# Minibinder designs against a cyclic nucleotide-binding domain-containing protein

The target is a cyclic nucleotide-binding domain-containing protein, and the binder is a minibinder.

Target sequence: MDINDIIDSIYKLPDASKEALLSDAPEVAYPKGFHLFRANHKNSKFYLMKKGMLHAYTYQSDKKVTFWFGKEGDAIFPLQTLHDNRAGYENIELLEDSVLYELSVDKLHNLYLEDIHIANWGRKFSERECIKSEKLFISRQFKTSLERYQELISEYPDILQRVPLGIIASYLGISQVNLSRIRAKIR

Starting binder sequence: MDEDDDDDDESRNNVANRILLIRMLGLLELLLELTKLQAKDNAKKGNPEKVEDQIEKAEFLKKLIEFVRKELEESEEKEEEREEES

The predicted pose of the binder on its target:
């Protein structure tokens, strides 16, 4: 997904604003298994996924708990917790060889203050991500694992070819054996 | 053939829910900050109707932030109670 398409999917910027946003946004490539973010580390980069797949996870009692997936067109950004202004709380790991655009968080925040169009882009970005998080939270509270699997396949039609079943099972909060049972029900 | 979810890990589901609340909180705070910047810009441009709309949005966002904080605090209290019982 080209960087212009990614930016426009959030909010269309005037050409001058887009050039300012992208002036130091190099294309970077990382192999499968690389971590863009690690929990309890300061993360200073904002990424846009050109090509690839990732998951966000943390550990609970030595088990990985996957929260969401990211694919082409998604933004990957550090979140500071209200309890700890220094550290992120999620690990972000690439599930395949990936190509991203890399931006400085500090530069982005300065651009918000200097260019109202970029601030509006940031506002629309925040709205989109908040809606995604709300949908995931509601889904986890009120839907069965079967419903959540169907939702995941609908949102990510190619996920079964890109993500190991064990990671999908972790996302659903079930065993891989139960995931196999769920998949058999809908075939 | 109903799916039986006996293998579900409620502890893993609870930690994921807590992190989604933290994520929403951080995003709502950023959205509030940027909404205030938009209001300041419209005030500078002499657009009072847009300023009033943005102030109303900011007040709504403050209420959402407070709601999410309460949900997060309740989740933390329940986790502490479970740890004390074990």
């Amino acid at each position: 997904m080209d960087i212009n398409d990614i930016i426009d999917s959030i909010y269309k910027l005037p050409d001058a604003s887009k050039e300012a946003l992208l002036s130091d946004a190099p294309e970077v490539a990382y192999p499968k298994g690389f971590h863009l973010f690690r929990a309890n580390h300061k993360n200073s980069k904002f990424y846009l996924m050109k090509k690839g797949m990732l998951h966000a996870y943390t550990y609970q009692s030595d088990k990985k708990v996957t929260f969401w997936f990211g694919k082409e067109g998604d933004a990957i950004f550090p979140l500071q917790t209200l309890h700890d202004n220094r550290a992120g709380y999620e690990n972000i790991e690439l599930l395949e060889d990936s190509v991203l655009y890399e931006l400085s968080v500090d530069k982005l925040h300065n651009l918000y203050l200097e260019d109202i169009h970029i601030a509006n882009w940031g506002r629309k970005f925040s709205e989109r991500e908040c809606i995604k998080s709300e949908k995931l939270f509601i889904s986890r509270q009120f839907k069965t694992s079967l419903e959540r699997y169907q939702e995941l396949i609908s949102e990510y039609p190619d996920i079964l070819q890109r993500v190991p079943l064990g990671i999908i099972a972790s996302y659903l909060g079930i065993s891989q054996v139960n995931l196999s049972r769920i998949r058999a029900k809908i075939r | 053939m109903d799916e039986d979810d006996d293998d579900d890990d409620e502890s893993r589901n609870n930690v994921a829910n807590r992190i989604l609340l933290i994520r929403m909180l951080g995003l709502l705070e950023l959205l509030l900050e940027l909404t205030k910047l938009q209001a300041k810009d419209n005030a500078k441009k002499g657009n009072p109707e847009k300023v009033e709309d943005q102030i109303e949005k900011a007040e709504f966002l403050k209420k959402l932030i407070e709601f999410v904080r309460k949900e997060l605090e309740e989740s933390e209290e329940k986790e502490e109670e479970r740890e004390e019982e074990s």

The structures here are models, and the outcomes were assigned from computed interface scores, not from affinities measured in the laboratory.

1. The first mutant carried methionine in place of Glu3, near the start of the binder's first helix. It was predicted to be neither a better nor a worse binder than the reference, meaning the best design so far, which at this point was the starting design. Glu3 had come only marginally near the target's Arg181, and Met3 had no steady contact with the target at all. Losing a negative charge this far from the main contacts probably cost little. The reference was unchanged.

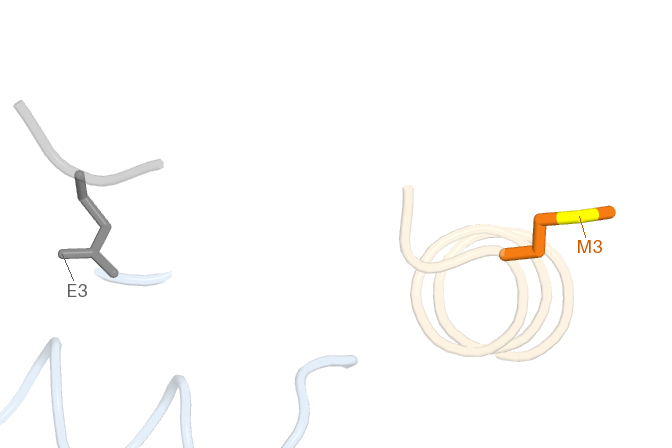
Methionine in place of Glu3, with the old side chain in gray and the new one in orange; no target residue, which would be blue, is close enough to be drawn. The close-ups each come from a single predicted structure, whose polar contacts are dashed; the discussion ignores those that don't recur across predictions.

2. This mutant combined three replacements in helix 1: alanine in place of Asp8, alanine in place of Leu21 and lysine in place of Leu34. Predicted direction of binding to the target: downward, and by a large margin. In the reference, Asp8 had no steady contact, Leu21 lay against the target's Phe137, and Leu34 sat among the target's Tyr112, Ala119, Gly122 and Arg123. The model of the mutant no longer placed any of the three reliably. Lysine put a positive charge where a greasy side chain had been, close to the target's own Arg123, which may have contributed; the replacements were not separated. The reference stayed as it was.

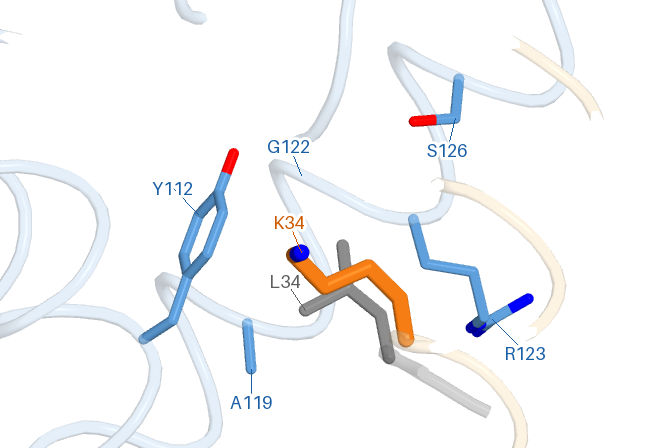
Lysine in place of Leu34, with target residues Tyr112, Ala119, Gly122, Arg123 and Ser126.

3. Here alanine stood in place of Ile19, in the first half of helix 1. With this replacement, the target was predicted to find the binder a tighter partner, and the mutant became the new reference. Ile19 had touched the target's Thr58, Phe67 and Tyr89; the smaller Ala19 kept Phe67 and Tyr89. Nearby, the binder's Leu20 gained contact with Phe67, and its Glu29 formed a salt bridge with the target's Arg86. Some contacts went the other way: Arg23 and Leu27 left Phe77, and Met24 left Phe137. A plausible reading is that a small side chain suited this spot better than a bulky one.

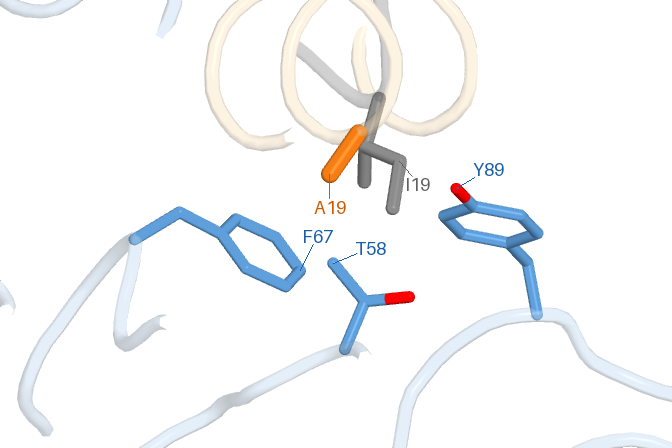
Alanine in place of Ile19, with target residues Thr58, Phe67 and Tyr89.

4. The next mutant had tyrosine in place of Glu33, in the second half of helix 1. Its engagement with the target was predicted to hold steady, so the reference did not change. Glu33 had hydrogen-bonded to the target's His83 and rested against it. Tyr33 gave that up for only slight contact with His109 and Leu113. The binder's Leu30 moved onto Leu82 and His83, while Arg23 lost Leu79 and its hydrogen bond to Ser133. Leu30's new nonpolar contact may have made up for part of what was lost.

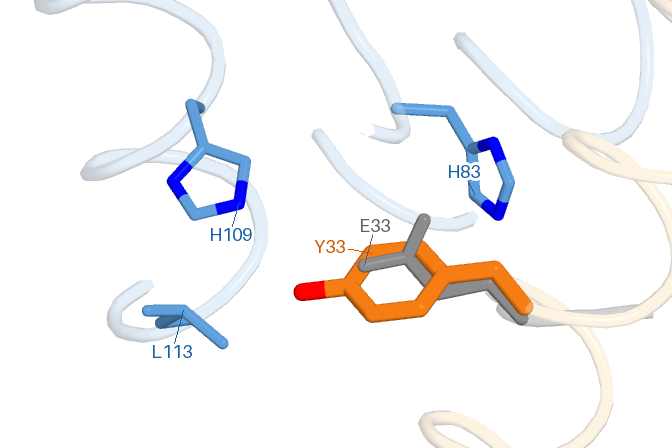
Tyrosine in place of Glu33, with target residues His83, His109 and Leu113.

5. Asparagine in place of Asp6 changed the acidic stretch at the start of helix 1. The model's output was unaltered predicted binding to the target, and the reference was kept. Neither Asp6 nor Asn6 had a steady contact with the target. The one change recorded was a hydrogen bond from the binder's Gln38 to the target's Asn120, far along the helix from the replacement. Removing one negative charge here probably mattered little because nothing on the target was in reach.

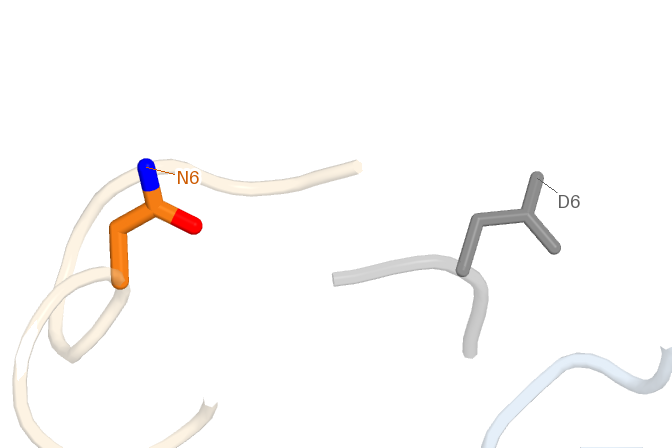
Asparagine in place of Asp6; no target residue is close enough to be drawn.

6. Arginine in place of Asp41, towards the far end of helix 1, reversed the charge at that position. The mutant looked like neither a better nor a worse binder than the reference, again as a prediction, and was not carried forward. Asp41 had rested against the target's Ile116. Arg41 kept that contact, and its longer side chain also hydrogen-bonded to the backbone of Tyr112 and Leu113. Around it, Gln38 exchanged its hydrogen bond to Arg123 for ones to Asn120 and the backbone of Ile116, and Leu34 lost Ala119. The new polar contacts may simply have been offset by those given up.

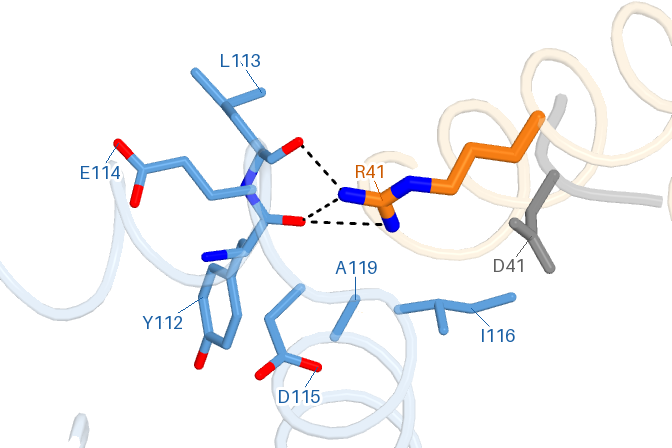
Arginine in place of Asp41, with target residues Tyr112, Leu113, Glu114, Asp115, Ile116 and Ala119.

7. Glutamate in place of Gln38 was a change of charge with almost no change of size. Predicted direction of binding to the target: none, and the reference remained in place. Gln38, late in helix 1, had hydrogen-bonded to the target's Arg123 and lain against it. Glu38 made a salt bridge with the same arginine. Opposite charges suit each other, but here one polar contact had replaced another, which may be why the prediction did not move.

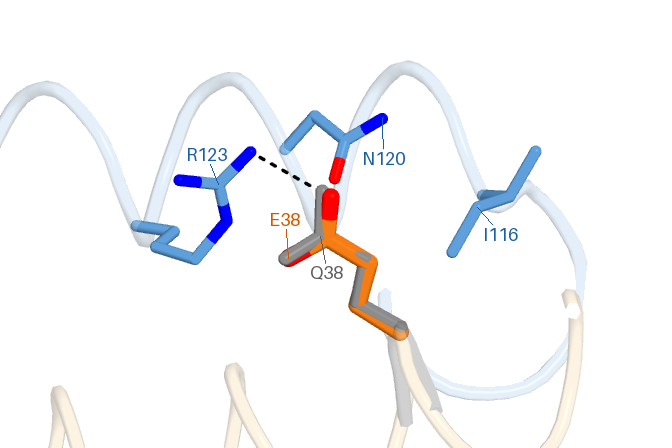
Glutamate in place of Gln38, with target residues Ile116, Asn120 and Arg123.

8. Three replacements came together in this mutant: phenylalanine in place of Leu21, valine in place of Ile22 and tyrosine in place of Leu37. Engineered into the binder, they were predicted to make it a looser partner for the target, and the reference stood. Phe21 still lay against the target's Phe137, and Val22 against Tyr89. Leu37 had rested on Tyr112 and Leu113; Tyr37 kept Leu113, added Ile116 and Ala119, and hydrogen-bonded to the backbone of Leu113, but lost Tyr112. Elsewhere Arg12 gained a hydrogen bond to the backbone of Ile174, Gln38 touched Ile116, and Met24 left Glu134. These contacts do not explain the decline, and no single replacement can be blamed.

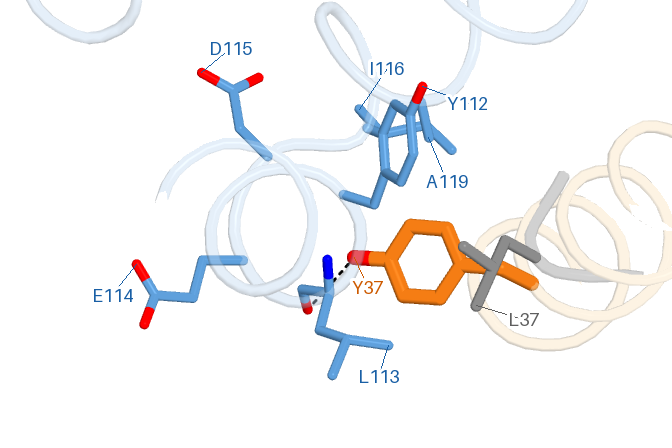
Tyrosine in place of Leu37, with target residues Tyr112, Leu113, Glu114, Asp115, Ile116 and Ala119.

9. This mutant joined glutamate in place of Asp9, glutamine in place of Asn17 and phenylalanine in place of Ile22. Its engagement with the target was predicted to remain steady, and the reference was retained. Glu9, like Asp9, was only marginally close to the target, near Gly173 and now Ile174. Asn17 had touched Phe137 and hydrogen-bonded to Arg140 and Gln141. Gln17 kept Phe137 and the bond to Gln141, but met Arg140 by contact alone and hydrogen-bonded to the backbone of Phe137. Phe22 stayed against Tyr89, as Ile22 had. Ala16 also reached Arg140, and Met24 returned to Phe137. The polar and nonpolar character of these positions was preserved, which fits the flat result.

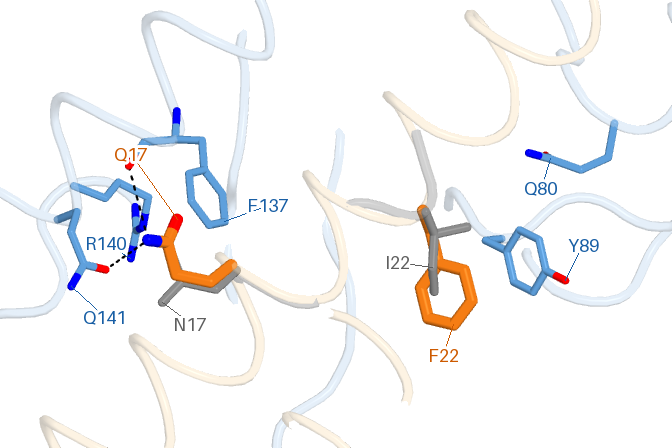
Glutamine in place of Asn17 and phenylalanine in place of Ile22, with target residues Gln80, Tyr89, Phe137, Arg140 and Gln141.

10. Lysine in place of Ile22, isoleucine in place of Leu30 and methionine in place of Leu31 were made together in the middle of helix 1. The model's output was improved predicted binding to the target, and all three replacements passed into the new reference. Lys22 kept the contact with Tyr89. Leu30 had been only marginally placed; Ile30 settled against Leu79, Leu82 and His83. Met31 kept Ser126 and Glu127 but gave up Arg123. Leu27 also reached Ser126, Glu33 gained a hydrogen bond to His109, and Arg23 lost Leu79. The fuller nonpolar contact at Ile30 may have helped, though the three effects cannot be separated.

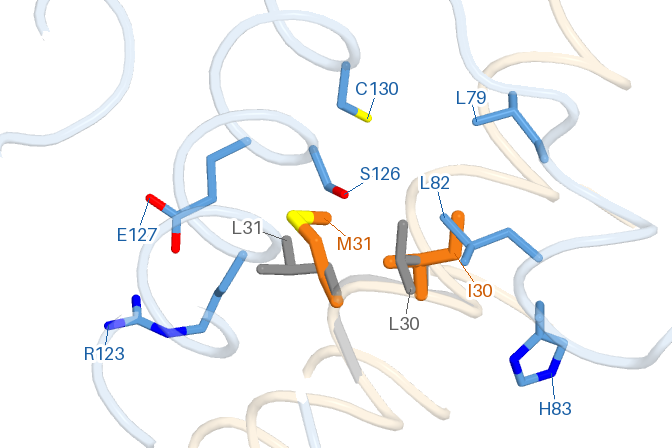
Methionine in place of Leu31 and isoleucine in place of Leu30, with target residues Leu79, Leu82, His83, Arg123, Ser126, Glu127 and Cys130.

11. Aspartate in place of Asn17 put a negative charge in the first half of helix 1. By prediction, the mutant was neither a better nor a worse binder than the reference, which was left alone. Asn17 had touched Phe137 and hydrogen-bonded to Arg140 and Gln141. Asp17 kept the first and last of these and met Arg140 through a salt bridge. Arg12 lost its contact with Gln60. The added charge pairing seems to have brought no net gain over the neutral hydrogen bond.

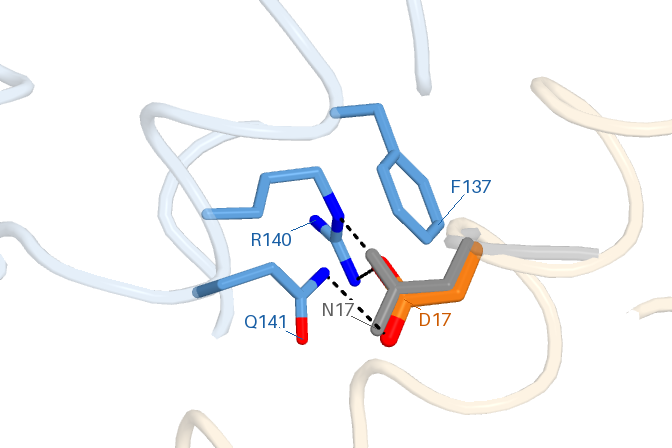
Aspartate in place of Asn17, with target residues Phe137, Arg140 and Gln141.

12. Glutamine in place of Glu29 removed a negative charge from the middle of helix 1. Predicted direction of binding to the target: none, so the reference carried on. Glu29 had lain against His83 and formed a salt bridge with Arg86. Gln29 kept His83 but lost the salt bridge, and neighbouring Glu33 lost its contact with His83. The pairing with Arg86 therefore appears to have carried little weight in the prediction.

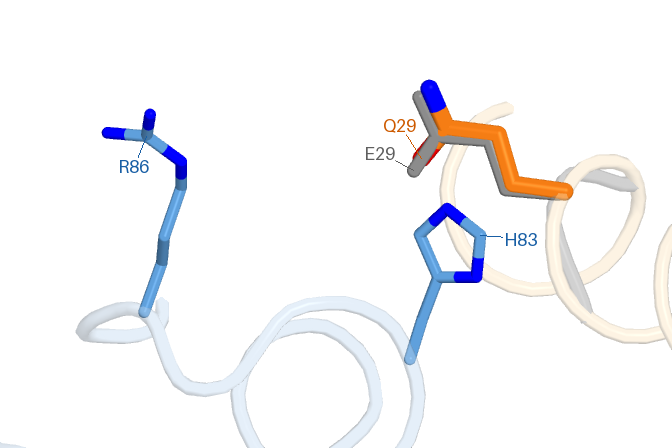
Glutamine in place of Glu29, with target residues His83 and Arg86.

13. Methionine in place of Ala19, histidine in place of Leu21 and lysine in place of Arg23 were combined. With them in the binder, the target was expected to find it a looser partner, and the reference held. Met19 spread over Thr58, Phe67 and Tyr89, where Ala19 had touched Phe67. His21 still lay against Phe137. Arg23 had touched Trp68, formed salt bridges with Glu90 and Glu129 and hydrogen-bonded to Ser133; Lys23 kept only Trp68 and added Leu79. Ser11 gained a hydrogen bond to Gln60, and Ala16 and Asn17 touched Arg140, while Arg12, Val15 and Leu20 each lost a contact. Losing Arg23's charged pairings is a likely contributor, but it was not tested alone.

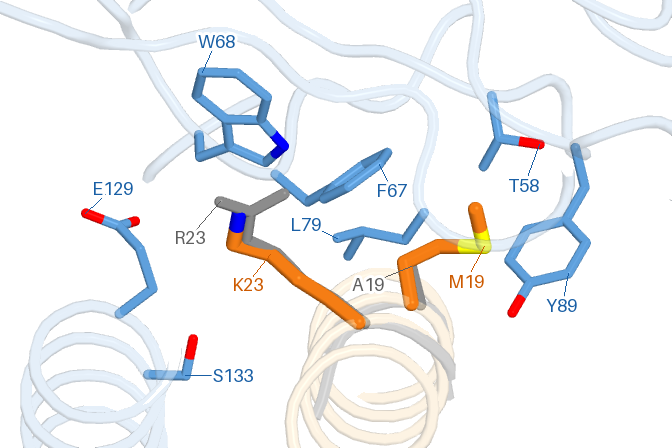
Lysine in place of Arg23 and methionine in place of Ala19, with target residues Thr58, Phe67, Trp68, Leu79, Tyr89, Glu129 and Ser133.

14. Glycine in place of Asn13 stripped the side chain from a position early in helix 1. The mutant's engagement with the target was predicted to stay steady, and the reference was not replaced. Asn13 had hydrogen-bonded to Arg140, whereas Gly13 was only marginally near it. Ser11 gained a hydrogen bond to Gln60, which may have compensated.

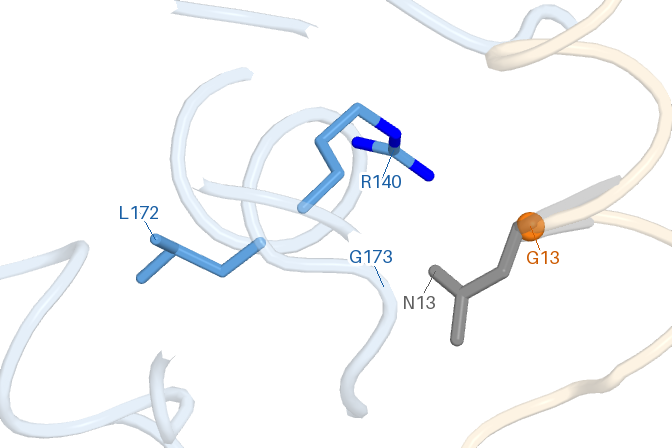
Glycine in place of Asn13, with target residues Arg140, Leu172 and Gly173.

15. Leucine in place of Gly26 added a nonpolar side chain to the middle of helix 1. The model's output was unaltered predicted binding to the target, and Gly26 stayed in the reference. Gly26 had been only slightly in touch with Leu79 and Gln80; Leu26 lay against both, and against His83 and Tyr89. The backbone of Ala19 hydrogen-bonded to Tyr89, and Arg23 reached Leu79. Against that, Val15 lost Thr58, Glu29 lost its salt bridge with Arg86, and Glu33 lost its contact with His83. The added nonpolar contact was perhaps cancelled by these losses.

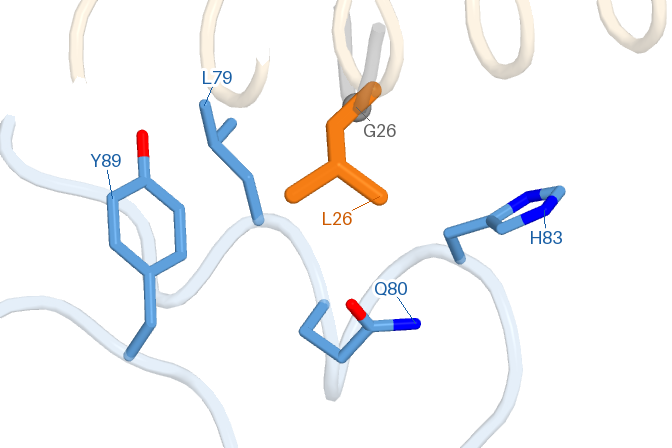
Leucine in place of Gly26, with target residues Leu79, Gln80, His83 and Tyr89.

16. Methionine in place of Arg12, glycine in place of Asn13 and aspartate in place of Asn17 were made together. The mutant was predicted to bind neither better nor worse than the reference, which was kept. Arg12 had touched Gln60 and Val65 with its positive charge close to the target's Lys63; Met12 touched all three without that like charge. Gly13 hydrogen-bonded to Arg140 through its backbone, and Asp17 kept Phe137 and Gln141 while forming a salt bridge with Arg140. Relieving the like charges seems not to have been enough to shift the prediction.

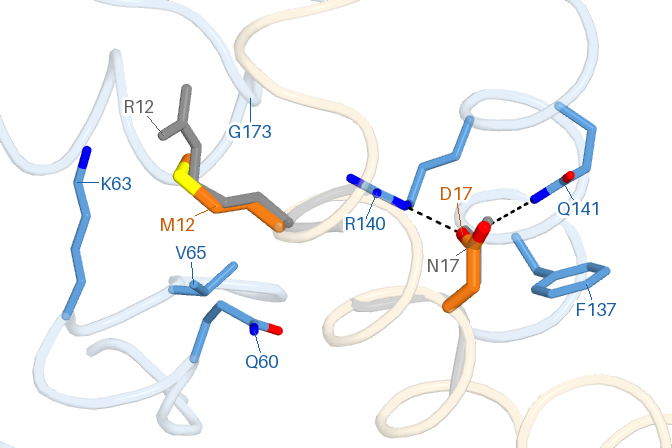
Methionine in place of Arg12 and aspartate in place of Asn17, with target residues Gln60, Lys63, Val65, Phe137, Arg140, Gln141 and Gly173.

17. The mutant with phenylalanine in place of Met24, phenylalanine in place of Leu28 and methionine in place of Leu34 changed three nonpolar positions in helix 1. Predicted direction of binding to the target: downward, again by a large margin, leaving the reference unchanged. Phe24 kept Cys130, Ser133 and Glu134 but lost Phe137. Phe28 still touched Cys130. Met34 kept Tyr112, Ala119 and Arg123 but lost Gly122, and Ile30 lost His83. Ser11 gained a hydrogen bond to Gln60, and Arg23 reached Leu79. So large a fall is not explained by these modest changes; poorly fitting bulk is possible, but the culprit was not isolated.

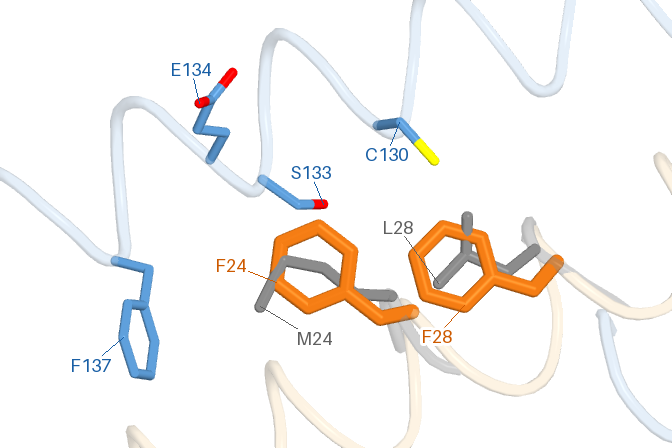
Phenylalanine in place of Met24 and in place of Leu28, with target residues Cys130, Ser133, Glu134 and Phe137.

The best design overall was the mutant from paragraph 10, predicted to bind better than the starting design. It carries Ala19, Lys22, Ile30 and Met31.

Final binder sequence: MDEDDDDDDESRNNVANRALLKRMLGLLEIMLELTKLQAKDNAKKGNPEKVEDQIEKAEFLKKLIEFVRKELEESEEKEEEREEES

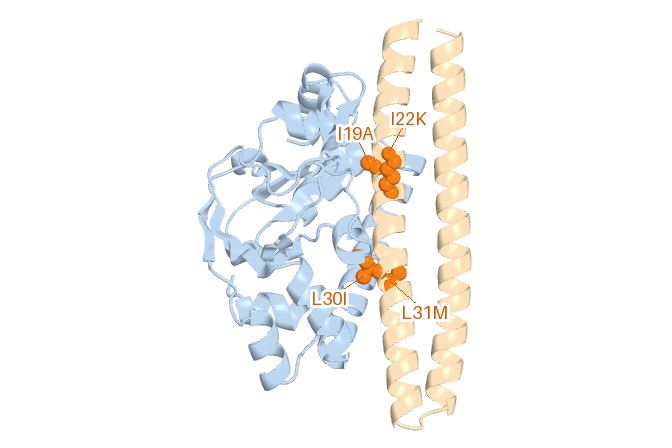
The whole final complex, with the target in pale blue, the binder in pale orange and the side chains that differ from the start as orange spheres.

## What this target wants from a binder

The predictions favor a binder whose first helix carries nearly the whole interface. Along its nonpolar face, they favor keeping Leu21 against the target's Phe137, Met24 and Leu28 around Cys130, and Leu34 among Tyr112, Ala119, Gly122 and Arg123. Every mutant that altered one of these fell, though always with other replacements present. Leu37 deserves the same caution.

Position 19 favors a small side chain: alanine alone improved on isoleucine, and methionine there appeared in a mutant that fell. Position 22, beside Tyr89, tolerates variety, and lysine was part of an improved combination. Isoleucine at 30 and methionine at 31 belong to that same combination, so their separate worth is unknown.

Arg23 is best kept for its pairings with Glu90 and Glu129, although the evidence against lysine is not isolated. Asn17 and Gln38 should stay polar; their acidic versions were predicted to do equally well. Changes at Glu3, Asp6, Asn13, Gly26, Glu29, Glu33 and Asp41 made no clear difference on their own, so these are places to adjust other properties.

What to avoid is a positive charge at position 34, near Arg123, and casual swaps among the nonpolar residues, even for others of similar character. Extra contacts were no guarantee of a better prediction.